# Shaping a minibinder against a RapZ C-terminal domain

The target was a RapZ C-terminal domain-containing protein from Thermodesulfobacteriota, possibly represented here by a single domain.

Target sequence: MKITLSSFGFKHQYLAADLVWDVRFLPNPFWDPVLRPLNGLQSDVAHYVLESDPGKRFLALVEPLFLFLVDAYTDQERPALTVAIGCTGGKHRSVAVVEHLSAFLRAHDRYPEVFHRDIDKE

The starting binder, 80 residues long: GHMSIEEILEEMEEIVEERLKYHANEPFAPINLKAHLSDLIEENYDEMSEEDKKNLESLIAKGKELVKEFEKEIEKRKKQ

The two are predicted to dock like this:
């Protein structure tokens, strides 16, 4: 089964997928002038977002949910599972979450493709 | 399209008022307010003129002030 994890920005065109998660409840790095010009591939941004209290709680719930959903889709012989994760700009929060979940799945022998749709948009 | 600096400031105060009314008891209420205010600014940033972009740090400073006032009000309500 093919797994695709995509990041996007809600201020741009909506991205349809089997699962769409709005992560705008996570701390927004745009608030910090040092983090604002960076993106979610960079560790300082990822730590700001994911080491927060809501970030830690979110990951603790979604990581086991993701493993379950991957296995459930595989058991039903589905050809693909597509997941889109959105924040406002598609550069910070959604990118950091996708990169983390990709690394998590790889550590559990599931190999998603990653697409950061809006990471280079102004 | 985009909002003027004055319209953004007015919307920020409306957001605080609404969140005090409907969302004050959420587990992460101040963090959620901060995220909402920053999303409002970010949504409008790309369409701001260069003159308006000079006001970005002032908007963020006002947002931080509003979050502190919100925190104080939530804490006051817990003591009642």
């Amino acid at each position: 089964m093919k797994i695709t994890l995509s990041s996007f920005g809600f201020k741009h065109q909506y991205l349809a997928a089997d699962l769409v998660w709005d992560v705008r409840f996570l701390p927004n790095p745009f608030w910090d002038p040092v983090l604002r010009p960076l993106n979610g591939l960079q560790s300082d941004v990822a730590h700001y977002v994911l080491e927060s209290d809501p970030g830690k709680r979110f990951l603790a719930l979604v990581e086991p949910l993701f493993l379950f959903l991957v296995d459930a889709y595989t058991d039903q012989e589905r050809p693909a599972l597509t997941v889109a994760i959105g924040c406002t700009g598609g550069k910070h929060r959604s990118v950091a979450v996708v990169e983390h979940l990709s690394a998590f799945l790889r550590a559990h022998d599931r190999y998603p493709e990653v697409f950061h749709r809006d990471i280079d948009k102004e | 399209g985009h909002m003027s600096i004055e319209e953004i400031l007015e919307e920020m105060e409306e957001i605080v008022e609404e969140r005090l009314k409907y969302h004050a008891n959420e587990p992460f209420a101040p963090i959620n307010l901060k995220a909402h205010l920053s999303d409002l600014i970010e949504e409008n940033y790309d369409e701001m003129s260069e003159e308006d972009k000079k006001n970005l740090e002032s908007l963020i400073a006002k947002g931080k002030e509003l979050v502190k006032e919100f925190e104080k009000e939530i804490e006051k309500r817990k003591k009642q």

The site on the target combined the aromatic side chains of F30, W31 and Y48, a polar group around N28, T88 and R93, and a helical patch of D53, P54 and R57. The binder faced it mainly with helix 2, assisted by the flanking loops and helix 3.

Each step mutated the baseline, meaning the best design so far, and was compared with it. All structures and outcomes were computed predictions, with no experimental confirmation.

## Helix 2 across target N28, F30 and W31

Step 1 introduced K34Q in helix 2, and the design ranked far higher. The lysine had rested against target W31. Glutamine kept that contact and added a hydrogen bond to target Y48, suggesting that a neutral amide suited this aromatic surface and its hydroxyl group. K34Q entered the baseline.

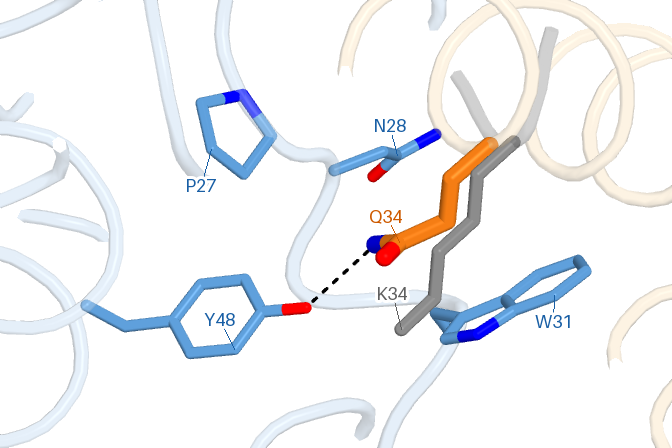
Binder K34Q near target P27, N28, W31 and Y48, with the old side chain gray, the new one orange and target residues blue. Only one of the repeated predictions is pictured each time, with dashes for its possible hydrogen bonds; only those that persist from model to model count as bonds in the text.

In step 2, D39I was expected to reduce affinity sharply. Binder D39, also in helix 2, had hydrogen-bonded to target N28 and T88 and formed a salt bridge with R93. A hydrocarbon side chain could supply none of these bonds, which probably explained why the variant could not be placed reliably on the target. D39 stayed.

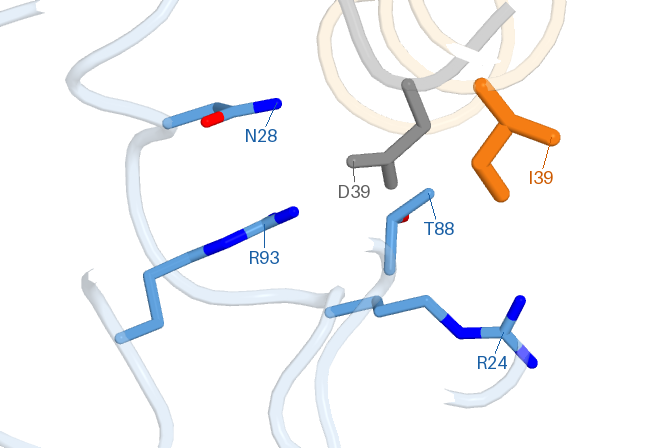
Binder D39I with target R24, N28, T88 and R93.

Step 3 paired E42M in helix 2 with K64M in helix 3 and ranked lower. Binder M42 still lay against target F30 and T88 but lost the glutamate's hydrogen bond to N28, while binder position 64 touched target W31 either way. The missing bond was a plausible cause, although neither mutation was tested alone. Both were dropped.

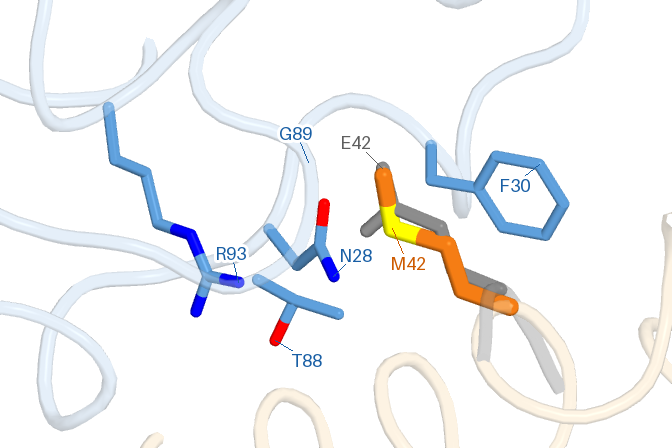
Binder E42M with target N28, F30, T88, G89 and R93.

Together, S38A and I41F in step 4 were expected to help. Within helix 2, A38 gave up the serine's hydrogen bond to target N28 but stayed against N28 and W31. Binder I41 had reached only target F30, whereas the larger F41 ring met both F30 and W31. Helix 3 contacts shifted too: binder L56 left target F30 and R36, and binder V67 replaced I60 against target W31. Broader aromatic packing may have driven the gain, but this step could not divide the credit. Both mutations were carried forward.

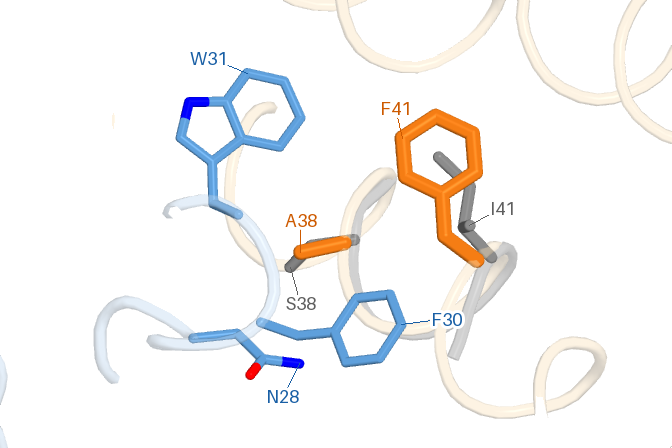
Binder S38A and I41F beside target N28, F30 and W31.

Step 5 combined A38G with N55K and left the ranking about level. Binder G38 lost the methyl group's packing against target N28 and W31, but its backbone hydrogen-bonded to N28. New polar contacts elsewhere, including a salt bridge from binder E42 to target R93, may also have compensated. Position 55, in helix 3, had no lasting target contact as either residue. Neither mutation was kept.

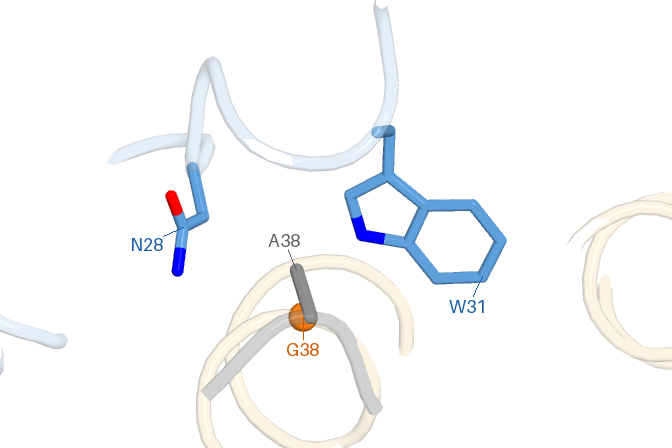
Binder A38G beside target N28 and W31.

With Q34N in step 6, the design ranked far lower. Binder Q34 had touched target W31 while bonding to Y48, and the asparagine variant had no dependable binding arrangement. Because the same amide now sat on a side chain one carbon shorter, reach appeared to matter. The baseline retained Q34.

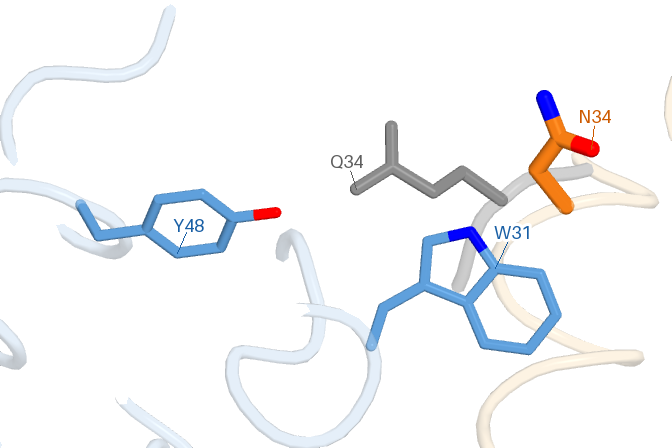
Binder Q34N with target W31 and Y48.

Step 7, D39A, was expected to hurt badly and was discarded. Alanine removed the carboxylate that had engaged target N28, T88 and R93, and the complex could not be modelled with confidence. Since a small side chain fared as poorly as isoleucine, lost polar bonds seemed a better explanation than crowding.

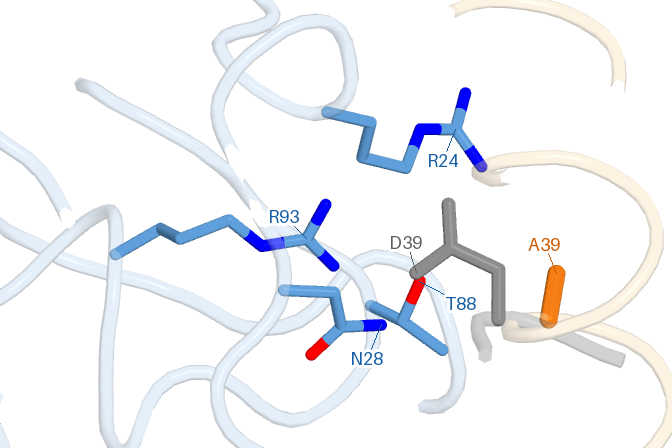
Binder D39A with target R24, N28, T88 and R93.

## Helix 2 and its flanking loops

Step 8 placed F28L in the loop before helix 2, and predicted affinity fell steeply. Binder F28 had spread across target D53, P54 and R57, while leucine reached only D53 and P54. A broad, flat ring presumably covered the proline and the long arginine side chain better than a branched group could. F28 remained.

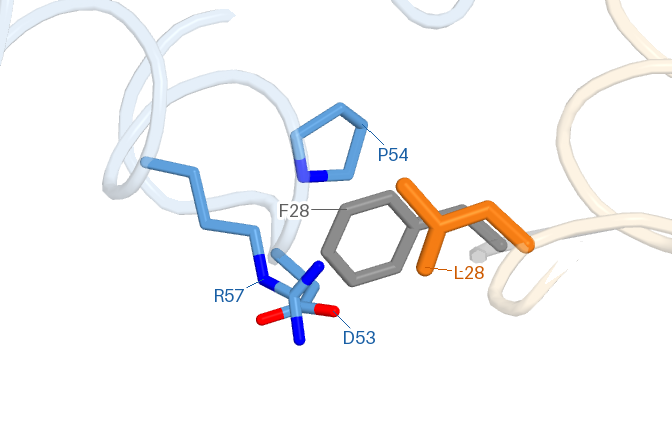
Binder F28L against target D53, P54 and R57.

In step 9, Y45F in the loop after helix 2 was expected to enhance affinity. The tyrosine had leaned on target F30, which the phenylalanine only grazed, so the local contact did not explain the gain. Elsewhere, binder E42 gained hydrogen bonds from its own backbone to target K11 and to the backbone of target G89. Binder L56 returned to target F30, while binder L37 and V67 left target W31. Removing the hydroxyl may have let the binder settle differently. Y45F joined the baseline.

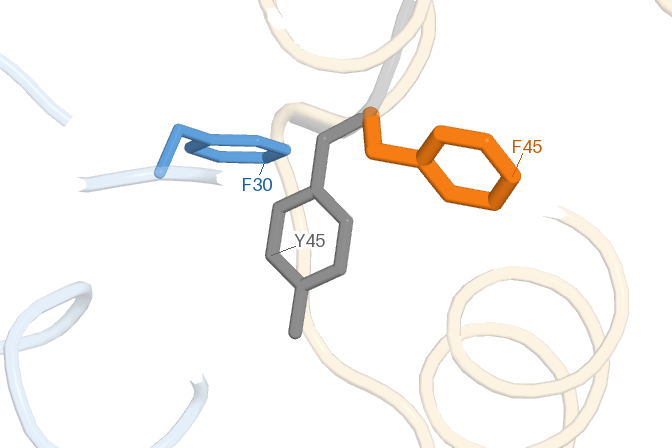
Binder Y45F near target F30.

The pair D39P and D46R, in step 10, ranked far lower and was rejected. Binder D39 had bonded to target N28, T88 and R93, and binder loop residue D46 had formed a salt bridge with target K11. No trustworthy placement emerged for the variant. Proline removed a carboxylate and could have distorted helix 2, while arginine could have repelled target K11, but their effects were not separated.

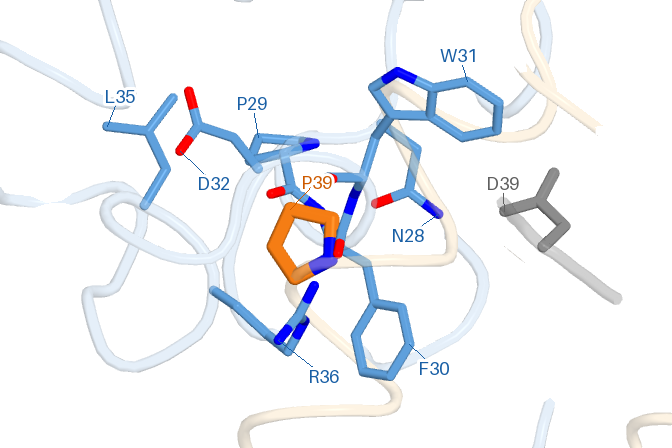
Binder D39P, with the variant overlaid on the earlier design's pose, and target residues including N28, F30, W31 and R36.

Step 11 tried D39N, which was expected to reduce affinity. Binder N39 hydrogen-bonded to target N28, R93 and the backbone of R24, but the salt bridge and the bond to target T88 were gone. The penalty was milder than with isoleucine or alanine, suggesting that polarity did part of the job and negative charge added to it. Aspartate was retained.

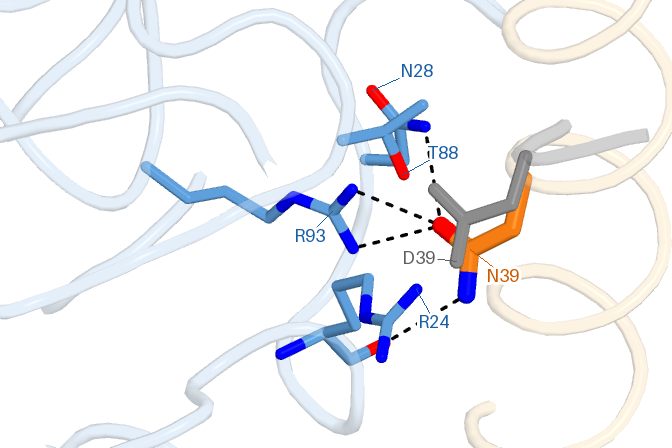
Binder D39N among target R24, N28, T88 and R93.

The reversal F41I in step 12 ranked lower. Isoleucine kept the contact with target F30 but lost the one with W31. With binder A38 still in place, this comparison isolated position 41 and supported the value of a ring spanning both target aromatics. F41 stayed in the baseline.

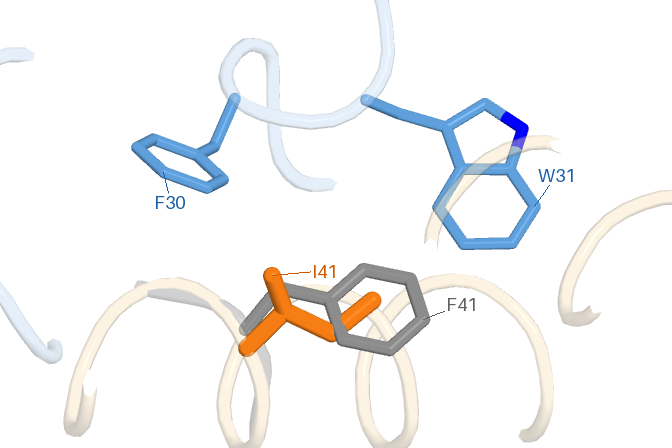
Binder F41I beside target F30 and W31.

## The target P54 patch and binder helix 3

Step 13 repeated F28L on the updated baseline, and it again ranked far lower. Of the target residues D53, P54 and R57 covered by the phenylalanine, leucine now touched only P54. The preference for the ring thus held with either tyrosine or phenylalanine at binder position 45, and the mutation was set aside.

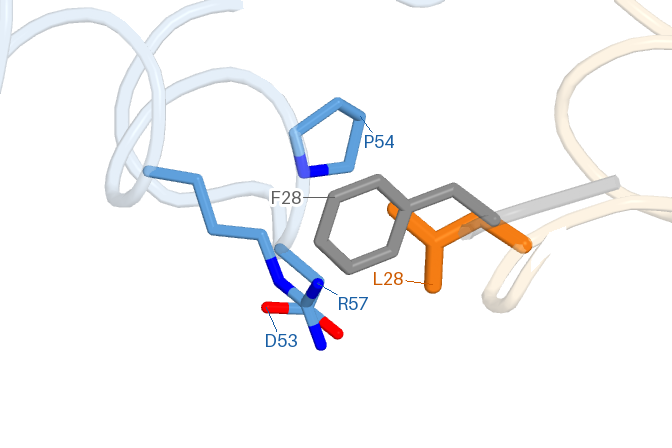
Binder F28L with target D53, P54 and R57.

I74V, a helix 3 mutation made in step 14, was expected to hurt and was not adopted. Neither residue made steady contact with the target, so there was no direct explanation. Distant contacts came and went, including the loss of the backbone bond from binder E42 to target K11. The smaller side chain may have altered packing within the binder.

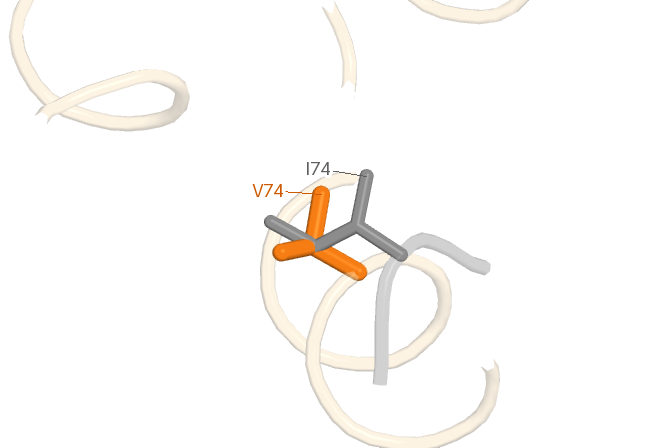
Binder I74V, with no target residue near enough to be drawn.

In step 15, F28E was expected to reduce affinity greatly. Glutamate still touched target P54 and formed a salt bridge with R57, but it also brought a negative charge close to target D53. That repulsion, together with the loss of the ring, apparently outweighed the new ion pair. The baseline was unchanged.

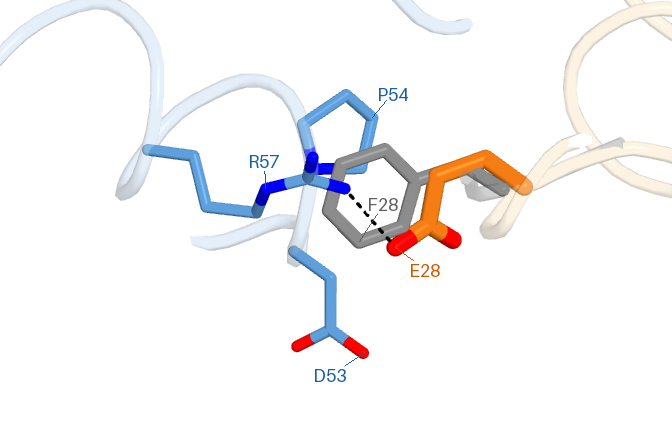
Binder F28E among target D53, P54 and R57.

Step 16 made I31A in helix 2, and the result ranked lower. In the baseline, binder I31 lay against target P27 and P54, whereas alanine reached only P54. A larger hydrophobic side chain seemed necessary to span both proline rings, and I31 was kept.

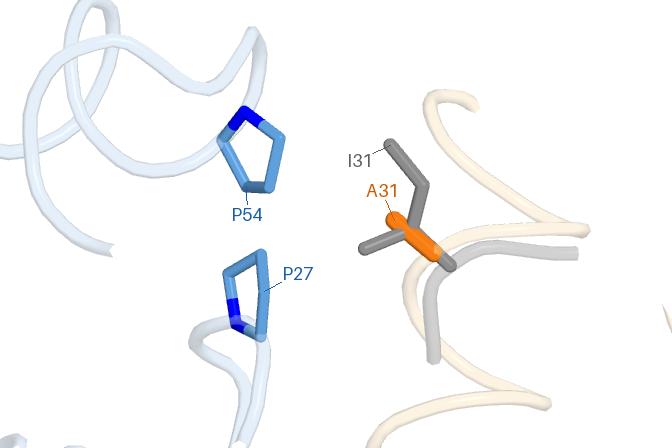
Binder I31A near target P27 and P54.

## The interface as a whole

The best design was the baseline established in step 9, carrying K34Q, S38A, I41F and Y45F. It ranked far higher than the starting binder, and its interface was predicted with confidence.

Final sequence: GHMSIEEILEEMEEIVEERLKYHANEPFAPINLQAHLADLFEENFDEMSEEDKKNLESLIAKGKELVKEFEKEIEKRKKQ

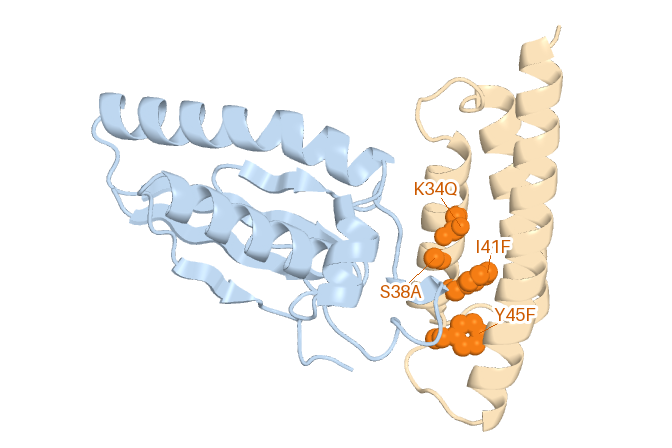
The whole final complex, with the target pale blue, the binder pale orange and side chains that differ from the start as orange spheres.

The predictions favored a binder whose helix 2 combined specific polar bonds with broad nonpolar packing. The polar positions called for aspartate at 39, facing target N28, T88 and R93, and glutamine at 34, long enough to reach target Y48. For packing, they favored binder F28 over target D53, P54 and R57, binder I31 across target P27 and P54, and binder F41 across target F30 and W31. Binder F45 and I74 were also preferred, probably for indirect reasons. Support for keeping binder E42 and D46, and for a small residue at 38, came only from paired mutations and was less certain.

The changes to avoid in the binder, according to these predictions, were removing the charge at 39, shortening the amide at 34, trimming the side chains at 31, 41 or 74, and replacing the ring at 28 with leucine or an acid.